Side-chain substitutions in a minibinder for an MD-2-related lipid-recognition protein

The target is an MD-2-related lipid-recognition domain-containing protein from the mosquito subgenus Cellia, and the chain used here may represent one domain of it.

Target sequence: MHCIRAPYKVSQLDLCQMEQFPNGTVGLNISLTIPKVLNYIGIVVKTFYKYTTYRPFMIDWSIEYCQTARSRNLSPPSVVIMKIIEQSLPEYSYPCPQGNITYNTFWMFEPKYVLQSMPSGSYRMDIFIKDSADNDLIALQIFGAIRKQGLVG

The site comprises target residues Y49, R55 and W61 in strands, P76, P77 and V80 in helices, and loop residues Y51, F57 to I59 and V114 to S120. Much of this surface is aromatic or aliphatic, with a positive charge at R55.

The starting design is a 67-residue minibinder that meets the site with helices 1 and 3: SYHSKLSEEDLEVLEFAIKIAGFNYGMSKETVRELRRLVKELIERGYDLEEIMDAIQQFIEAVKRQQ

This is the structural model for those sequences.
């Protein structure tokens, strides 16, 4: 798990370092300065499955955080994304405006965020956070594997 | 009579792909049934997982263009 496509045009990534603690906890230590007020935040999630190489796989979601955070009627992808934000970034899950601060977090991608029906295999997840002009504010790439325990002796 | 190249794990991938396509794009039961029929036919013709997944993606793109 790591930041990609840095450096960014409209934000300053002061820290993006994967850390693993003795208890097995793994996360990304992030310090990101966004020096402008944001009333539009695009969140793009793309999932890839490894055949011979990683290829696009089923999840290619795009939501806009500011409108979604105000909405009462959410699409199913929006419900999933907003729940993960609320659980993983509770101190930053407030309504827009956002930005004009330095964001500091130890961000973990927890097993409970994985769709229960996802098949066994090797995955890559790309996450892009963007402004209204399609500039990257931050971009992440997460590699993982899912192994469903079969009842094979 | 023919032999499938697909493992049990490959079949799980295909089943997930069909379900999530229906979820993501609001496919009718009839459209999902058409997708299942396409996937079944490709399995019977001996295509591998990646080839069938490409066909599913093309099917999805066709559905999106009708919207």
């Amino acid at each position: 798990m790591h930041c990609i496509r840095a450096p960014y045009k409209v934000s300053q990534l002061d820290l993006c370092q994967m850390e693993q603690f003795p208890n097995g906890t793994v996360g990304l230590n992030i310090s990101l300065t966004i020096p402008k007020v944001l009333n539009y935040i695009g969140i793009v999630v793309k999932t890839f499955y490894k055949y011979t190489t990683y290829r696009p796989f089923m999840i290619d979601w795009s939501i806009e955080y500011c409108q979604t955070a105000r909405s009462r009627n959410l699409s199913p992808p929006s419900v999933v994304i907003m729940k993960i934000i609320e659980q993983s970034l509770p101190e930053y899950s407030y309504p827009c405006p956002q930005g004009n601060i330095t964001y500091n977090t130890f961000w973990m991608f927890e097993p409970k965020y994985v769709l229960q029906s996802m098949p066994s295999g090797s995955y890559r997840m790309d996450i892009f956070i963007k402004d209204s002009a399609d500039n990257d504010l931050i971009a992440l790439q997460i590699f993982g594997a899912i192994r469903k325990q079969g009842l094979v002796g | 009579s023919y032999h499938s190249k697909l493992s049990e794990e490959d079949l799980e991938v295909l089943e997930f792909a069909i379900k999530i396509a229906g979820f993501n794009y609001g496919m009718s039961k009839e459209t999902v049934r058409e997708l299942r029929r396409l996937v079944k036919e490709l399995i019977e013709r001996g295509y591998d997982l990646e080839e069938i997944m490409d066909a599913i993606q093309q099917f999805i793109e066709a559905v999106k263009r009708q919207q």

All structures and binding effects described here come from computational prediction, not from measurement. Each variant is built on the running best, initially the starting design, and compared with it.

The first variant, K19R, replaces a helix 1 lysine that has no stable contact with the target. The score is essentially unchanged, and the starting design stays. The arginine hydrogen-bonds to target S117, but an exposed bond of this kind probably gains little over bonding to water.

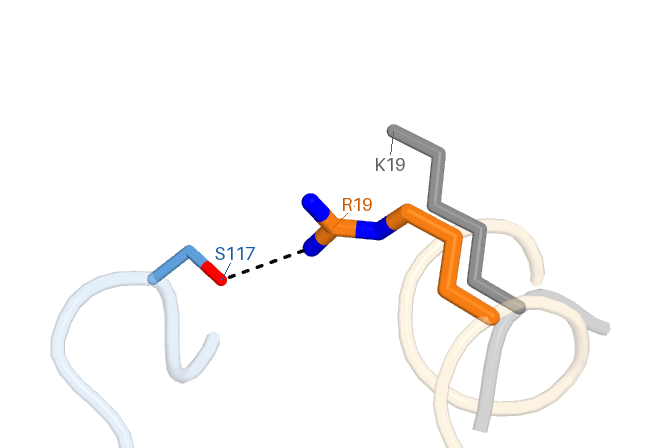
K19R is shown near target S117, with the old side chain in gray, the new one in orange and target residues in blue. Dashes in these pictures mark polar contacts in a single prediction; only those that persist from model to model count as bonds in the text.

L49F enlarges a helix 3 leucine that rests against target Y51. By the score, this variant is inferior. No reliable binding arrangement is predicted, so its contacts are unknown; a rigid ring may fit poorly where the branched leucine sat.

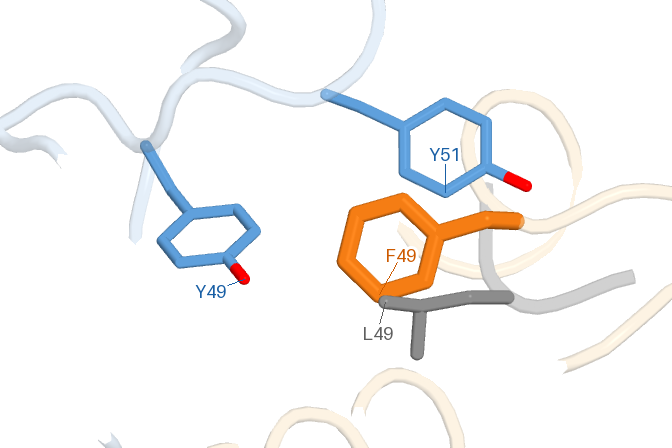
L49F is shown with target Y49 and Y51.

E9R reverses the charge of a helix 1 glutamate that only grazes target S120. The score comes out about level, and the substitution is not kept. The variant's placement is uncertain, leaving no contacts to interpret.

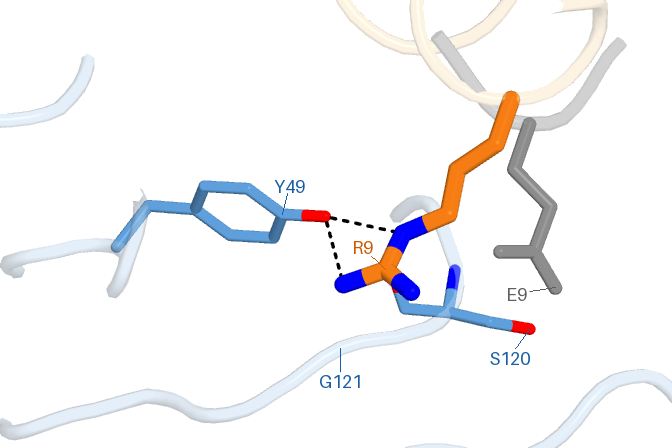
E9R is shown with target Y49, S120 and G121.

G26E adds a side chain at a loop glycine of the binder that has no lasting target contact. This variant is superior by the score and becomes the running best. The glutamate lies against target P76, where its methylene groups may extend the interface over the proline ring.

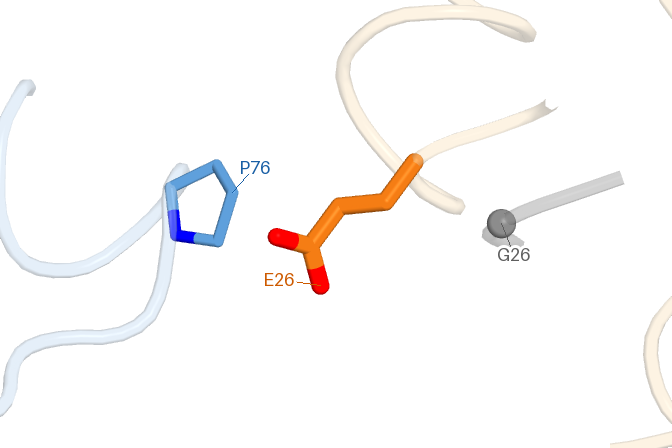
G26E is shown beside target P76.

In helix 3, M53Y replaces a methionine that touches target Y51, F57 and M58. The score marks it as far inferior. The model cannot place the binder dependably, plausibly because a stiff, polar-tipped ring cannot follow the contours that a flexible methionine fills.

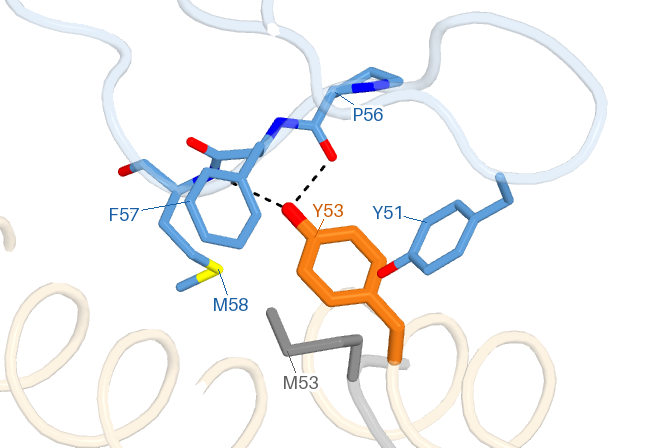
M53Y is shown among target Y51, P56, F57 and M58.

L49Y puts tyrosine in place of the binder leucine that contacts target Y51. It is far inferior by the score. Its docking is unresolved, but together with L49F it suggests that aromatic bulk is unwelcome here, with the hydroxyl perhaps adding a cost.

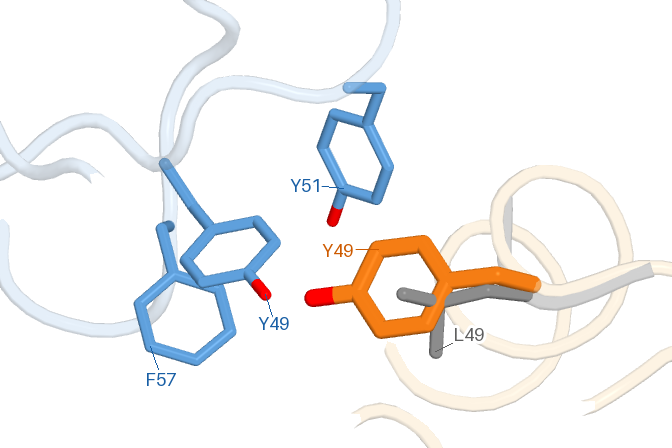
L49Y, overlaid on the earlier design's pose, is shown with target Y49, Y51 and F57.

E12W and A17Y together alter helix 1, where E12 skims target P119, S120 and K148, and A17 touches target M58. The pair proves far inferior by the score. No trustworthy complex emerges. Crowding at the small alanine's position is conceivable, but the two effects cannot be separated.

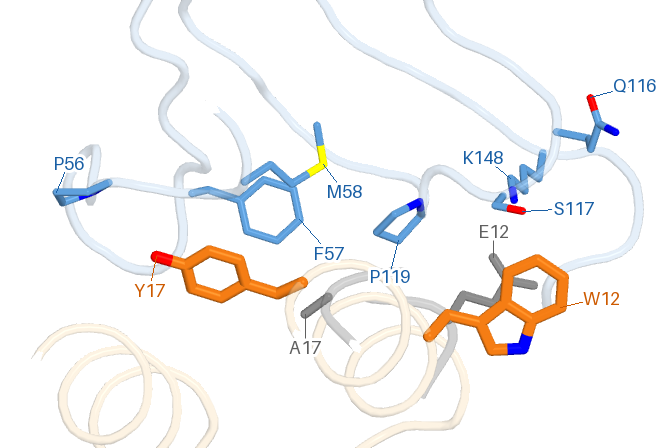
E12W and A17Y are shown with target residues including F57, M58, P119 and K148.

Another variant combines E26P with L49N, replacing the binder's contacts with target P76 and Y51, respectively. The score rates it inferior. Its position on the target is uncertain. Proline constrains the loop and removes a charge, while asparagine makes a nonpolar contact polar, so either could be responsible.

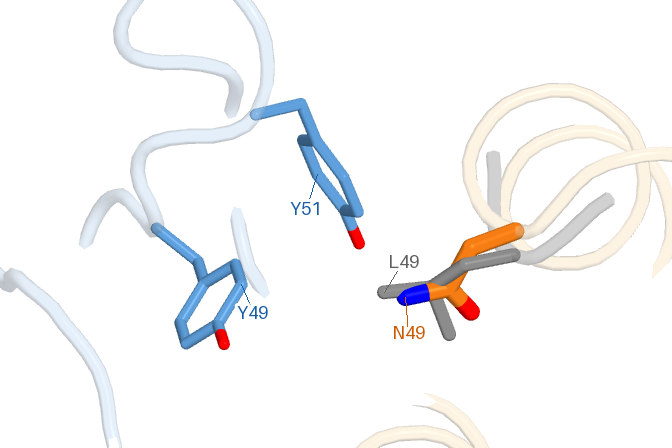
L49N is shown with target Y49 and Y51.

N24Q lengthens a helix 1 asparagine that hydrogen-bonds to the backbone of target M58 and leans on target W61. By the score it is far superior, and it joins G26E in the running best. The glutamine keeps the backbone bond and adds a hydrogen bond to W61, although binder I20 loses its hold on M58. The extra methylene probably lets the amide reach both partners.

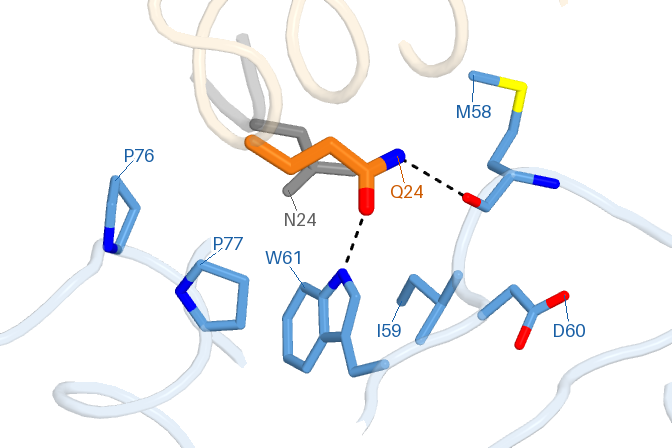
N24Q is shown with target M58 to W61, P76 and P77.

E26K reverses the charge of the binder loop residue lying on target P76. The result is far inferior by the score. Lysine still touches P76, and binder I20 regains target M58, so the contacts do not explain the decline. A preference for negative charge is possible, though no charged partner is evident.

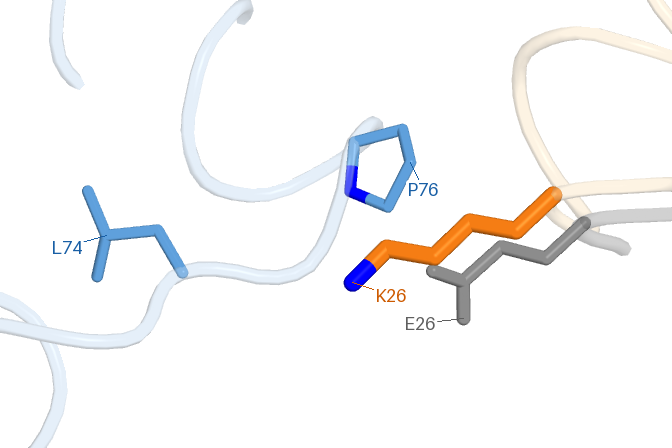
E26K is shown with target L74 and P76.

Q57F introduces a ring at a helix 3 glutamine with no consistent target contact. The score hardly moves, and the running best stands. The new phenylalanine meets target P56, F57 and M58, and binder I20 regains M58, while binder K19 loses target Q116. Added contact alone evidently need not improve predicted binding.

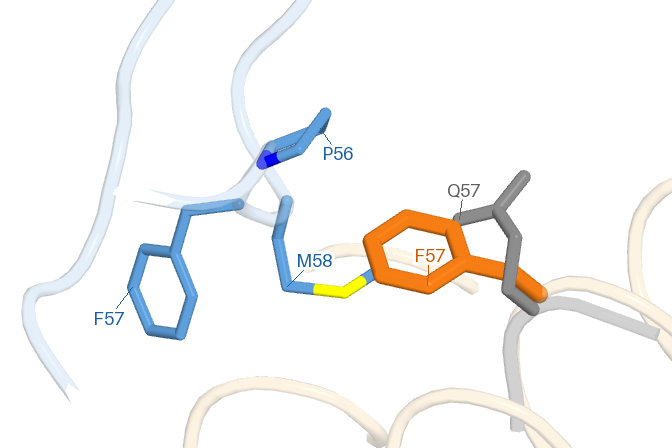
Binder substitution Q57F is shown with target P56, F57 and M58.

K19L and F23Y change two helix 1 residues: K19 touches target Q116, and F23 covers target P76, V80 and L115. This combination is far inferior by the score. The leucine makes no steady contact, and the tyrosine retains only P76. A hydroxyl may suit that nonpolar patch badly, but the lysine's removal could also contribute.

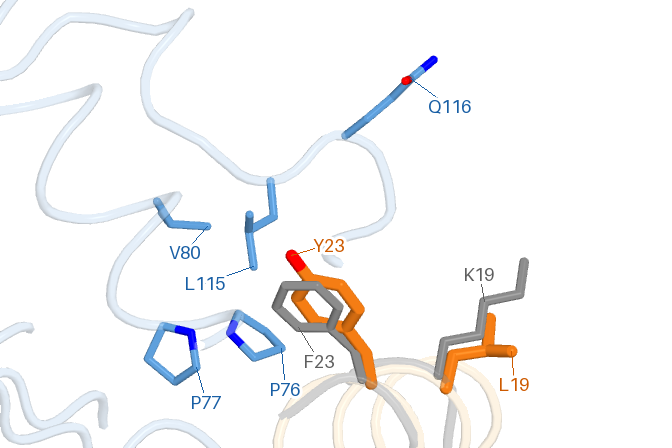
F23Y and K19L are shown with target P76, P77, V80, L115 and Q116.

E26G returns the binder glutamate on target P76 to glycine. The score places the reversion far below the running best, making it markedly inferior. The P76 contact disappears, and helix 1 contacts shift: K19 and F23 release target Q116 and L115, while F16 and I20 gain contacts. The glutamate may therefore help seat the helix.

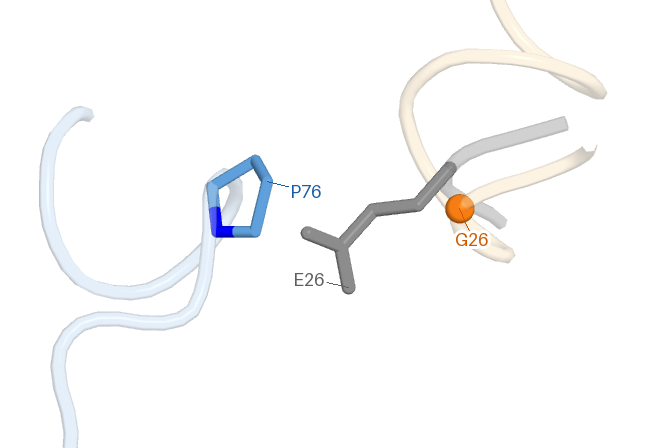
E26G is shown beside target P76.

E50D shortens a helix 3 glutamate that touches target Y51 and R55 and forms a salt bridge with the latter. Judged by the score, the variant is far inferior. Aspartate preserves the salt bridge but loses Y51, as does binder M53, and helix 1 contacts rearrange. Charge alone seems insufficient; glutamate's length probably allows it to serve both target residues.

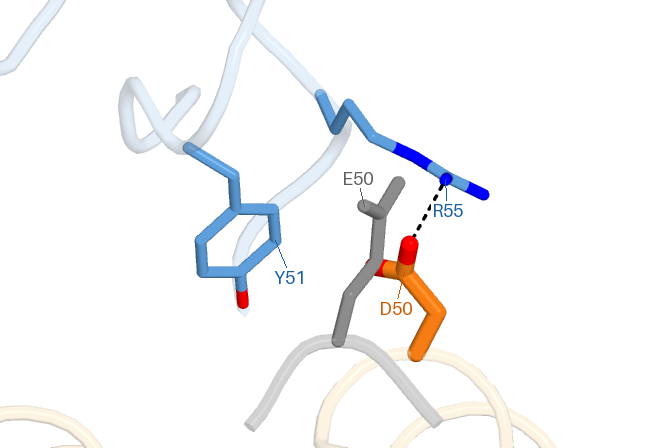
E50D is shown with target Y51 and R55.

F16M is paired with M53Y. Binder F16 contacts target F57, Q116, M118 and P119, and binder M53 contacts target Y51, F57 and M58. The variant is far inferior by the score, and no dependable arrangement is found. Because M53Y alone was already very costly, this says little about F16M.

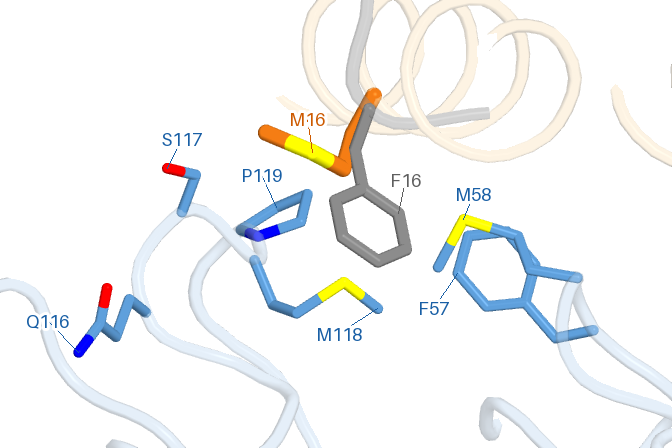
F16M is shown with target F57, M58 and Q116 to P119.

E50D and D54P alter both helix 3 acids that form salt bridges with target R55, of which E50 also touches target Y51. By the score, the pair is far inferior. The new aspartate keeps its bridge without reaching Y51, and the proline has no stable contact. Proline may also distort the helix, but E50D alone could account for the outcome.

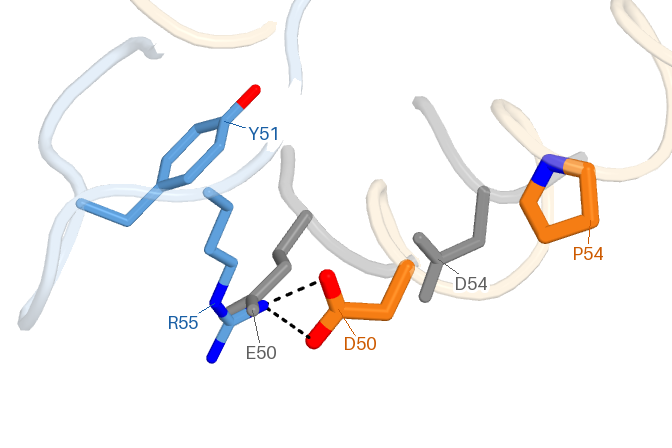
E50D and D54P are shown with target Y51 and R55.

F23L and L49A shrink the binder side chains that cover target P76, V80 and L115 and target Y51, respectively. The score finds this variant far inferior. The leucine loses steady contact, the alanine only brushes Y51, and binder E26 comes away from P76. Both side chains appear too short, although their shares of the loss are unknown.

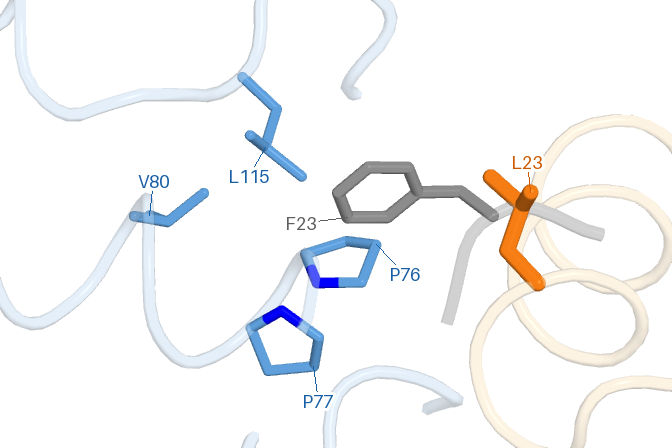
F23L is shown with target P76, P77, V80 and L115.

F16Y and I20M modify the middle of helix 1, where F16 contacts target F57, Q116, M118 and P119, and I20 lightly touches target M58, I59 and Q116. The pair is superior by the score, and both substitutions enter the running best. Tyrosine keeps the ring's contacts and adds target S117, while methionine settles against target M58, I59 and W61. A hydroxyl may suit the partly polar loop, and an unbranched chain may reach further into the nonpolar surface, but neither can be credited alone.

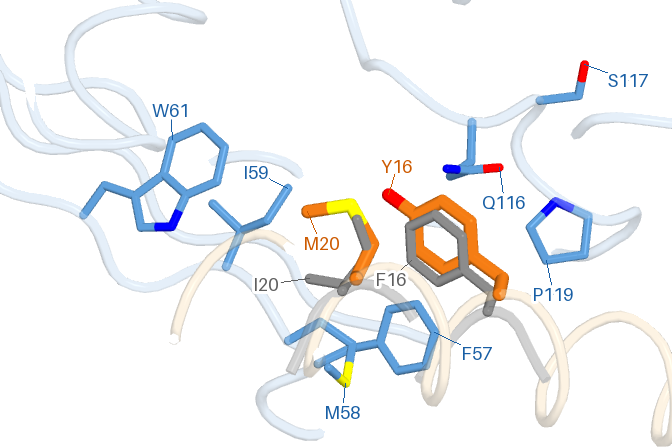
F16Y and I20M are shown with target F57, M58, I59, W61, Q116, S117 and P119.

Q24N shortens the binder glutamine that hydrogen-bonds to target W61 and the backbone of target M58. It is inferior by the score. Asparagine keeps the backbone bond but merely touches W61, and binder M20 exchanges W61 for target Q116. This supports the inference that glutamine's reach matters.

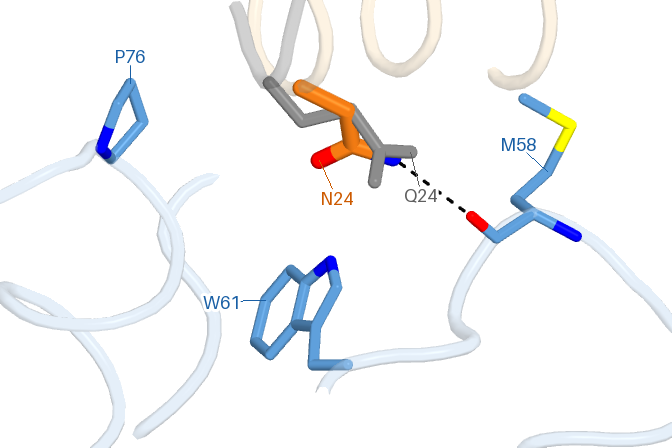
Q24N is shown with target M58, W61 and P76.

The overall best design carries F16Y, I20M, N24Q and G26E. It is far superior to the starting design by the score, and its interface is predicted with confidence.

Final sequence: SYHSKLSEEDLEVLEYAIKMAGFQYEMSKETVRELRRLVKELIERGYDLEEIMDAIQQFIEAVKRQQ

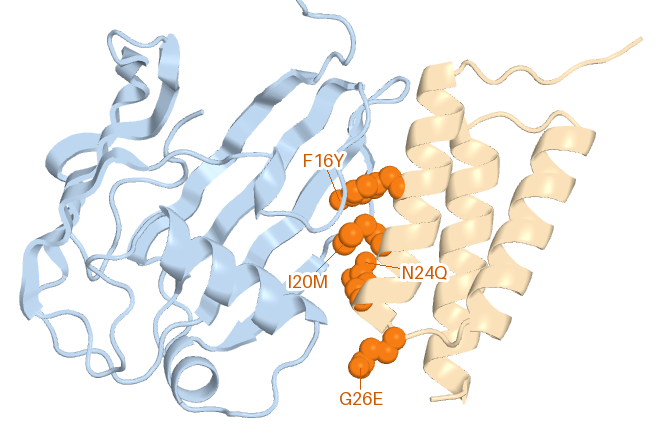
The whole final complex is shown with the target in pale blue, the binder in pale orange and the side chains that differ from the start as orange spheres.

The predictions favor a binder whose helix 1 covers the target's nonpolar surface and anchors it with well-placed hydrogen bonds. Glutamine at binder position 24 reaches both target W61 and the M58 backbone. Tyrosine at 16 and methionine at 20, supported only as a pair, span target F57 to I59, W61 and Q116 to P119, with binder V13 and A17 alongside. Phenylalanine at 23 covers target P76, V80 and L115, and glutamate at 26 is preferred to glycine or lysine beside P76. On helix 3, the models favor leucine at 49 and methionine at 53 against target Y51, with glutamate at 50 and aspartate at 54 pairing with target R55.

The predictions argue against aromatic rings at binder position 49, tyrosine at 53, and shorter side chains at 24 or 50. Replacing binder F23, introducing prolines and adding large rings at 12 and 17 also look unfavorable, though these appear only in combinations. Extra contacts from binder positions 19 and 57 bring no clear predicted gain.